Target, a flavin reductase-like domain-containing protein: MGCLVTGVCVVTAVADGEDVAMTVNSVTSVSLDPPLVLVCVARTARFHRAVTESTTWGLSILDGDAVEVSTRFSRPGRPRGGEFEALAHHRGAVTGVALVDGSCAYLECRTEVVHPGGDHSIVVGRVLSATHSAASERPLVYHRGAYRWLR

Starting design, a 71-residue minibinder: SDELKEKIEEFLKFALKIQPKAAKKIIEEYEAKGGVSKKEAVKIMEKYGMYGWIYPFSQITGIPYEELLKN

Predicted structure:
């Protein structure tokens, strides 16, 4: 079995005073000391500009019950700003980025390295804060085009 | 091709910078085999627990991600 299973996440940042978010399923931990994570971001995504300009960003590892949230931030052309006001979220204590309530875990990161990857950039972030939510123990997983629970 | 080989080497250099222990093992196998096919590259990454690097590999080399997942 050569299939890769990854967690489904919403990455968030603040650009030009506005919250920017997108769904990603390519996040991986690449170092524990220093604590580093990696995400691939399409160069055309609003989040790409946000992560390169503000250099701090958030990562909400979604609960398996959050399929609607994952779908919302995976579609192009979604409304700016107002969707976060209608969506339960809190602010990261270190960076002030939006974090999606009900997630399994929350990371706040600072960009350490950006590497070219064709029509994507490969962004390595230093983890500034990591929190696990007691409210959820079932991360949402995107695998072979479908959302699944890890349980 | 020489272009693909150069992109694979670019990937390995980047992986070595970020995750040196695992990347060194992959580089050793790559060099021992004189290069690797797409299928072999994925197997080597899986062998050393670098599953999360398959997508960055796809992006750097230009090989479609779906193609790398075929067996």
């Amino acid at each position: 079995m050569g299939c890769l299973v990854t967690g489904v996440c919403v990455v968030t940042a603040v650009a030009d005073g506005e919250d920017v978010a997108m769904t990603v399923n390519s996040v991986t931990s690449v170092s524990l000391d220093p604590p580093l994570v990696l995400v691939c971001v399409a160069r055309t995504a609003r989040f790409h500009r946000a992560v390169t300009e503000s250099t701090t960003w958030g990562l909400s590892i979604l609960d398996g019950d959050a399929v609607e949230v994952s779908t919302r931030f995976s579609r192009p052309g979604r409304p700016r700003g107002g969707e976060f006001e209608a969506l339960a979220h809190h602010r990261g204590a270190v960076t002030g980025v939006a974090l999606v309530d009900g997630s399994c875990a929350y990371l706040e990161c600072r960009t350490e390295v950006v590497h070219p990857g064709g029509d994507h950039s490969i962004v390595v972030g230093r983890v500034l804060s990591a929190t696990h939510s007691a409210a959820s123990e079932r991360p949402l997983v995107y695998h072979r085009g479908a959302y699944r629970w890890l349980r | 091709s020489d272009e693909l080989k150069e992109k694979i080497e670019e990937f390995l250099k980047f992986a070595l910078k970020i995750q040196p222990k695992a990347a060194k093992k992959i580089i050793e196998e790559y060099e021992a085999k004189g290069g690797v096919s797409k299928k072999e590259a994925v197997k080597i990454m899986e062998k050393y627990g670098m599953y999360g690097w398959i997508y960055p590999f796809s992006q750097i080399t230009g090989i479609p991600y779906e193609e790398l997942l075929k067996n």

The site lay mainly on the target's β-strands, where hydrophobic V30, L38, C40, I122 and V124 were joined by H115, H120 and nearby loops. The binder met it chiefly with helices 1 and 4. Every structure and binding effect described here was computed rather than measured. Each mutant was made from, and compared with, the current lead, meaning the best design so far.

## Mutant 1: E10N and P56Q

The E10N/P56Q variant was predicted to be a far weaker binder than the starting design. Binder E10 had rested on target H115, and binder P56 on target L38, C40 and I122. The mutant could not be placed reliably. A polar glutamine may suit that hydrophobic patch poorly, but neither mutation was tested alone.

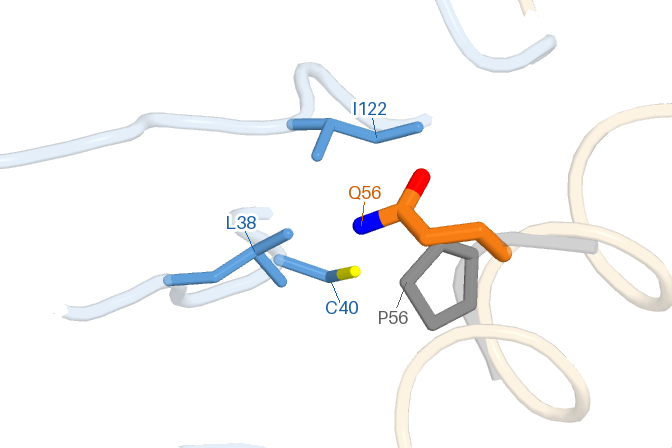
P56Q laid onto the earlier pose by target L38, C40 and I122, with the old side chain gray, the new one orange and target residues blue. Dashes in these pictures mark polar contacts in a single prediction; the text goes by what most predictions agree on, which may be fewer bonds.

## Mutant 2: Q59Y

For Q59Y, the computed result was much tighter binding. The binder's glutamine had touched target G117 and H120 and hydrogen-bonded to H120. Tyrosine kept these contacts, lost a backbone hydrogen bond with target G118, and reached target C40. Covering that nonpolar side chain may explain the gain. This mutant became the current lead.

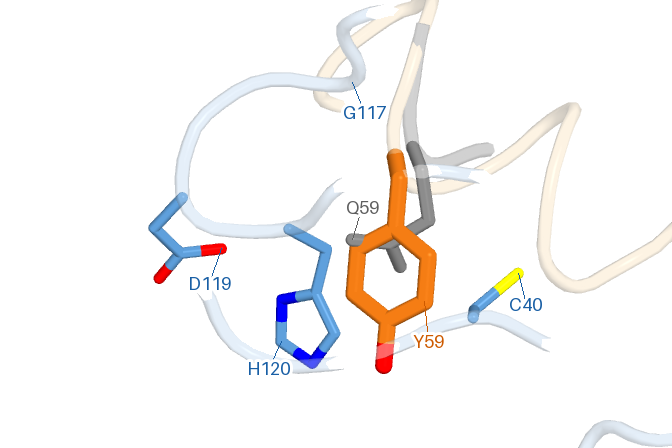
Q59Y beside target C40, G117, D119 and H120.

## Mutant 3: E10P and G52R

The model estimated that E10P with G52R diminished binding. Binder G52 had only grazed target T28, whereas R52 formed hydrogen bonds with target N25, V27 and T28. Binder position 10 lost its contact with target H115. Proline may have disturbed helix 1, or arginine may have crowded the interface despite its new bonds.

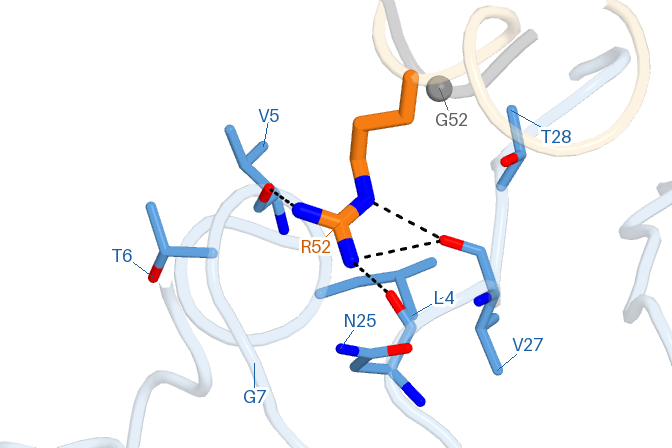
G52R near target N25, V27 and T28.

## Mutant 4: G52H

In predicted binding, G52H underperformed the current lead. The histidine lay against target T6 and T28, where glycine had made little contact. Added contact need not be favorable, and helix 4 may have had little room here for a side chain.

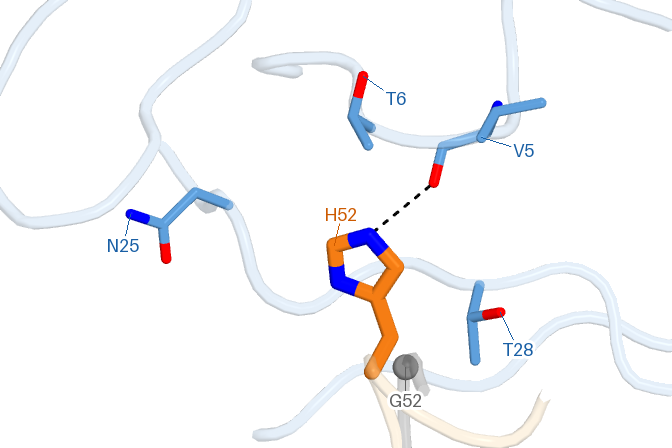
G52H with target V5, T6, N25 and T28.

## Mutant 5: I26V and Y51R

The I26V/Y51R variant was modelled as a stronger binder than the current lead. Binder position 26, in helix 2, made no lasting target contact before or after. Binder Y51 had touched target H143 in the current lead, while R51 lay against target L4. Its location makes the arginine the likelier contributor, though neither mutation was isolated. Both were carried forward.

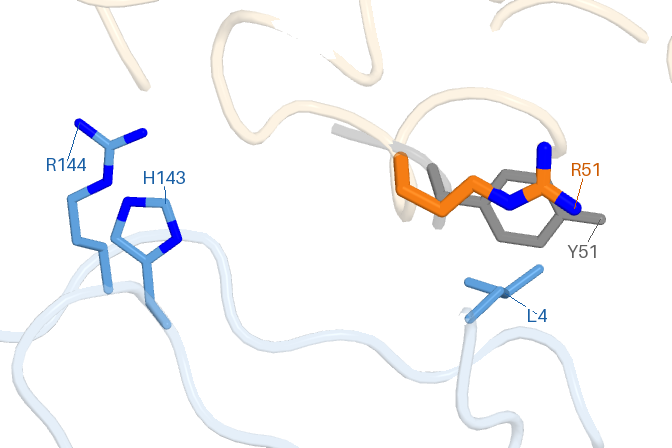
Y51R near target L4, H143 and R144.

## Mutant 6: Y55E and Y59R

Calculations for Y55E with Y59R gave much weaker binding. Binder Y55 had engaged target N25 and S26, and binder Y59 had covered target C40, G117 and H120. The binder shifted, leaving its E55 brushing target H90 and its R59 without a stable partner. Exchanging two rings for charged groups probably removed packing that held helix 4 in place.

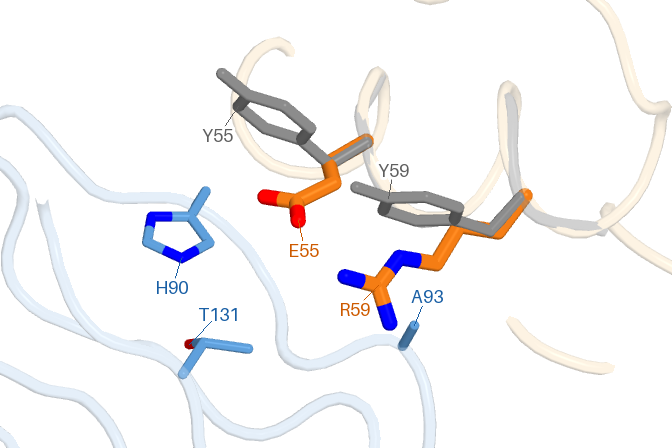
Y55E and Y59R, with the old binder laid onto the new pose near target H90, A93 and T131.

## Mutant 7: Q19D and Y59Q

Together, Q19D and Y59Q were estimated to diminish binding sharply. In the binder's loop, D19 kept little of glutamine's contact with target V30. Binder Q59 still hydrogen-bonded to target H120 but no longer reached target C40. Since this reversed the mutation in mutant 2, position 59 probably accounted for much of the loss.

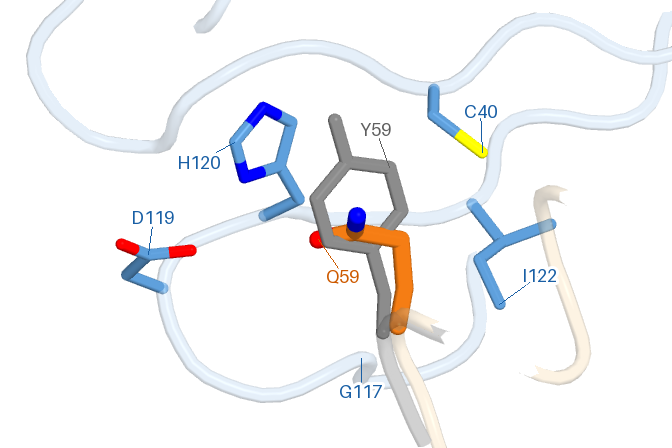
Y59Q among target C40, G117, H120 and I122.

## Mutant 8: I60S

The I60S variant fell far short of the current lead in predicted binding. Binder I60, on helix 4, had sat against target H115 and I122, and with serine no dependable binding arrangement emerged. A small polar side chain presumably could not replace isoleucine's hydrophobic packing.

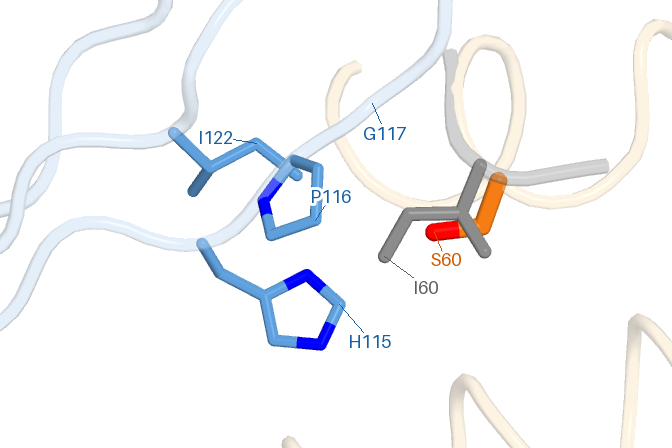
I60S laid onto the earlier pose by target H115, P116, G117 and I122.

## Mutant 9: Y55S

The Y55S variant was predicted to bind about as well as the current lead. Tyrosine had hydrogen-bonded to target N25 and leaned on target S26, while serine only skimmed target C40. Those tyrosine contacts apparently added little overall. The current lead kept Y55.

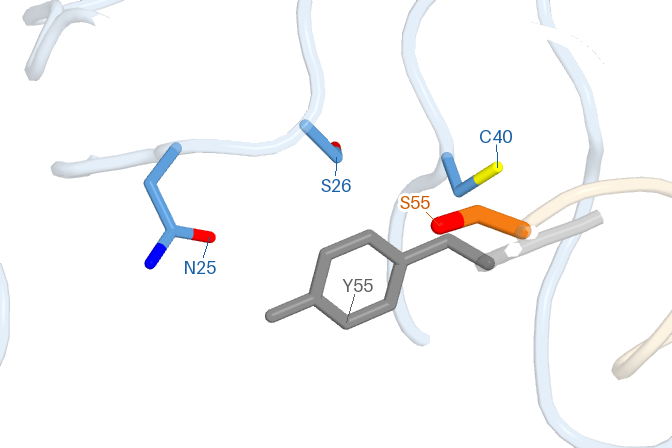
Y55S beside target N25, S26 and C40.

## Mutant 10: K47W and W53Y

For K47W with W53Y, computed binding was much weaker. Binder position 47, in helix 3, had no consistent target contact with either residue. Binder W53 had spanned target V30 and L38, but tyrosine reached only V30. The smaller ring plausibly covered too little hydrophobic surface, although K47W may also have contributed.

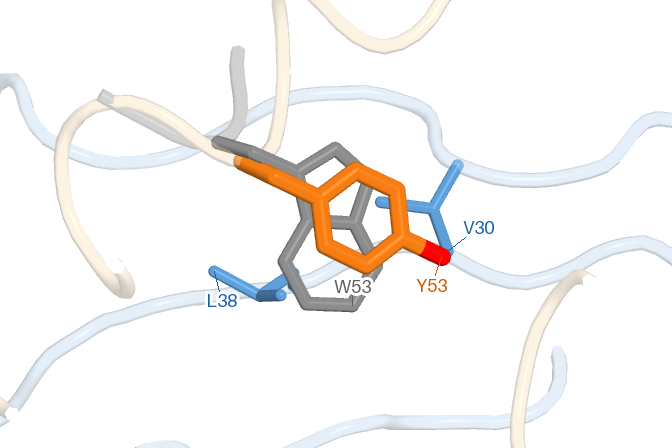
W53Y beside target V30 and L38.

## Mutant 11: G52L

The model estimated that G52L greatly diminished binding. Leucine pressed against target T28, which glycine had scarcely met. With the histidine and arginine mutants, this suggested that bulk at binder position 52, whether polar or hydrophobic, hindered the close approach of helix 4.

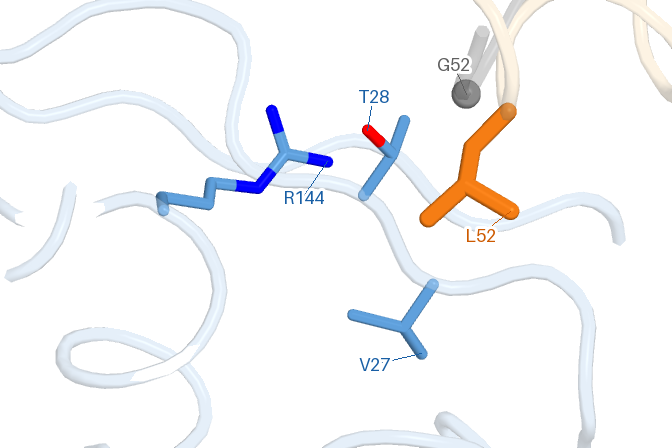
G52L near target V27, T28 and R144.

## Mutant 12: I60H

The I60H variant underperformed the current lead by a wide margin in modelled binding. The binder sat differently, and its packing from position 60 onto target H115 and I122 gave way to a hydrogen bond with the backbone of target A93. Like serine, histidine seemed a poor substitute for an aliphatic side chain here.

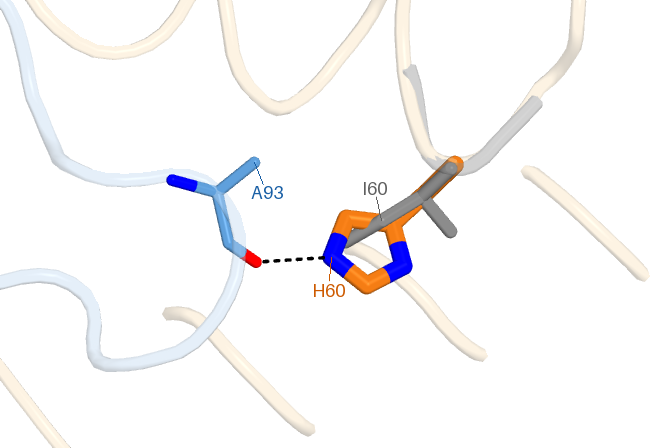
I60H, with the old binder laid onto the new pose by target A93.

## Mutant 13: Y59V

The Y59V variant was expected to be a far weaker binder than the current lead. Valine touched target G117, H120 and I122, but lost tyrosine's contact with target C40 and its hydrogen bond to H120. It may have been too short, and its β-branched shape is also less favorable in a helix.

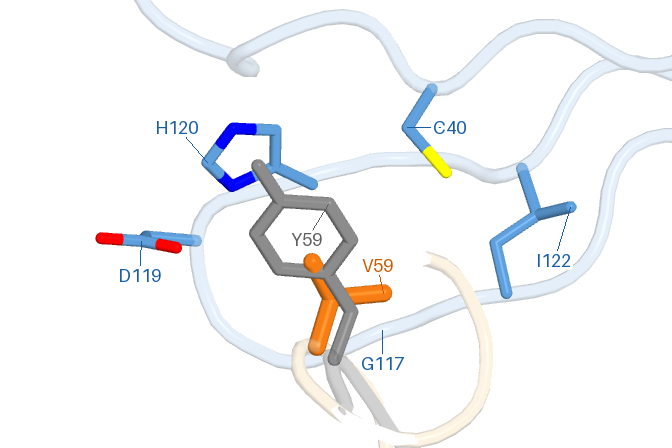
Y59V among target C40, G117, H120 and I122.

## Mutant 14: Q19T

Calculations for Q19T showed essentially unaltered binding, and the mutation was not kept. Glutamine had rested on target V30, which threonine hardly reached. This contact from the binder's loop therefore appeared to matter little.

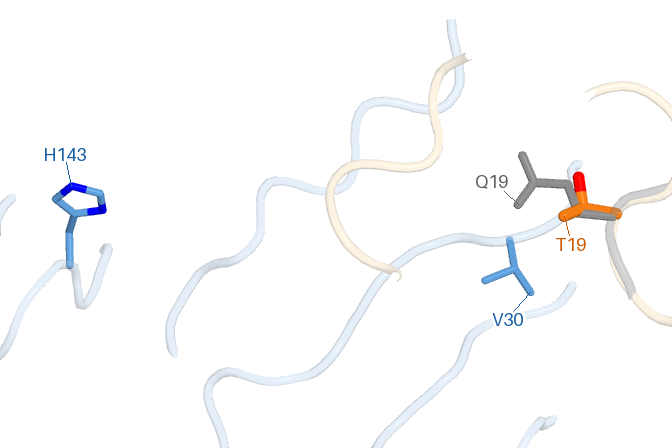
Q19T near target V30 and H143.

## Mutant 15: Q19F and P56W

Q19F with P56W was estimated to reduce binding severely. Binder Q19 had touched target V30, and binder P56 had nestled among target L38, C40 and I122, but the mutant's placement was uncertain. Tryptophan was probably too large for the proline's space, though an effect of Q19F could not be excluded.

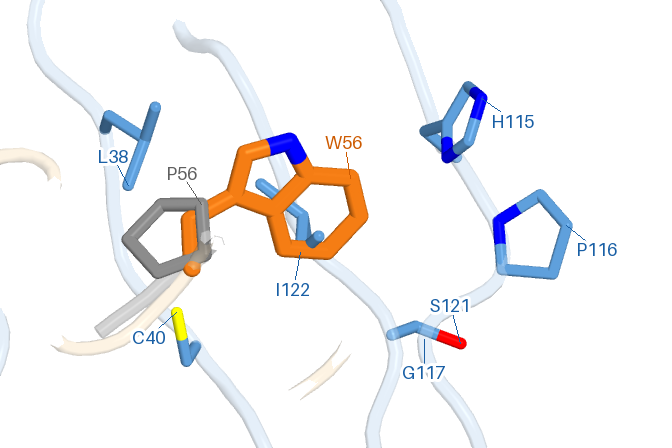
P56W laid onto the earlier pose by target L38, C40, H115 and I122.

## Mutant 16: F14D and R51H

The F14D/R51H variant trailed far behind the current lead in predicted binding. Binder F14 had covered target H115, I122 and V124, and binder R51 had touched target L4. No reliable complex was obtained. Burying a charged aspartate on largely hydrophobic strands would be costly, but the two mutations' effects were not separated.

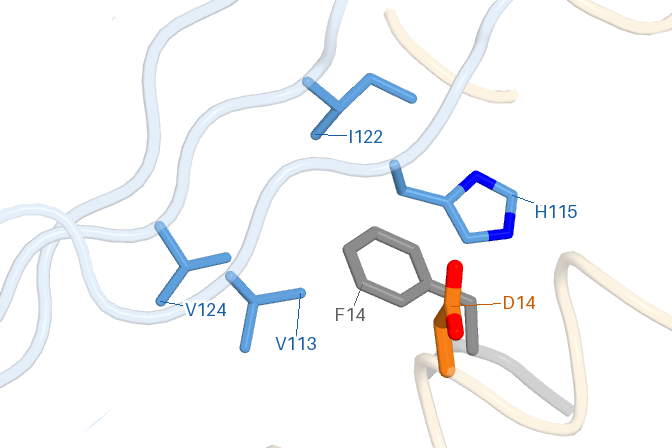
F14D laid onto the earlier pose by target V113, H115, I122 and V124.

## Mutant 17: P56F

The P56F variant was modelled as a much weaker binder than the current lead. Proline had fitted against target L38, C40 and I122, whereas phenylalanine left the binder without a well-defined position. This single mutation suggested that hydrophobicity was not enough and that proline's compact shape mattered, in keeping with the glutamine and tryptophan mutants.

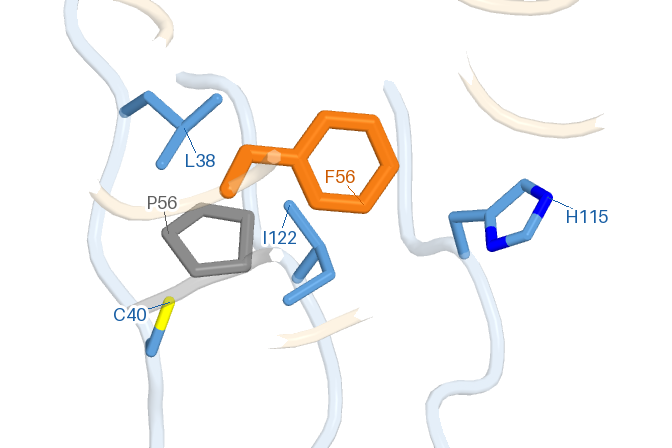
P56F with target L38, C40, H115 and I122.

## Mutant 18: Y59L

For Y59L, the computed result was tighter binding. Leucine retained tyrosine's packing against target C40, G117 and H120 but gave up the hydrogen bond to H120. Binder Y55 now bonded to that histidine and also touched target C40. Leucine and tyrosine both reached C40, unlike glutamine and valine, so nonpolar reach seemed more important at binder position 59 than a polar group. Leucine also suits helices well. This mutant became the current lead.

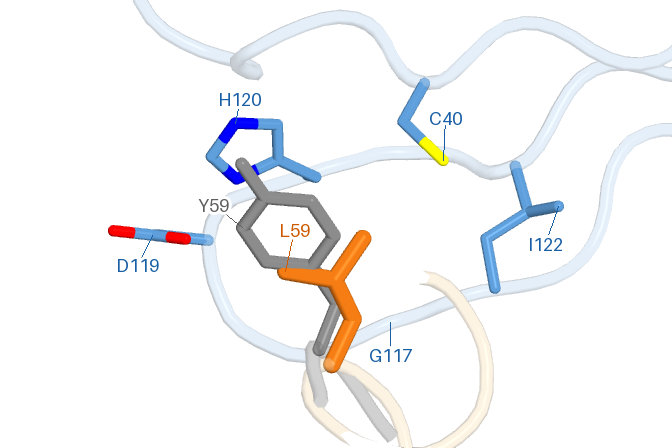
Y59L among target C40, G117, H120 and I122.

## What the predictions favored

Mutant 18 was the best design overall. It differed from the start by I26V, Y51R and Q59L, and was predicted to bind far more strongly, with a confidently modelled interface.

Final design: SDELKEKIEEFLKFALKIQPKAAKKVIEEYEAKGGVSKKEAVKIMEKYGMRGWIYPFSLITGIPYEELLKN

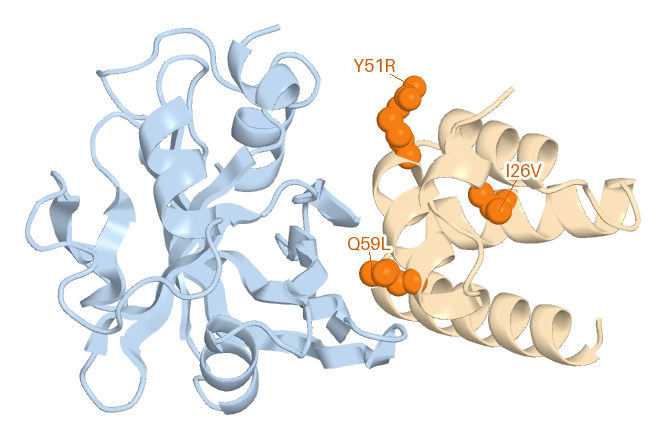
The final complex, with the target pale blue, the binder pale orange and the side chains that differ from the start as orange spheres.

The predictions favored closely fitted hydrophobic side chains over the target's strands. On binder helix 4, the clearest preferences were compact P56 against target L38, C40 and I122, aliphatic I60 against target H115 and I122, and a residue at 59 that reached target C40, with leucine the best tried. The binder's large aromatics, F14 and W53, also appeared to carry the interface, although that evidence came from double mutants. Binder V26 and R51 were favored as a pair, while positions 19 and 55 tolerated threonine and serine, respectively.

The predictions argued against bulk in place of binder G52, larger residues at 56, glutamine or valine at 59, and polar residues at 60. Less directly, they also discouraged charge at binder positions 14 and 59 and a smaller ring at 53.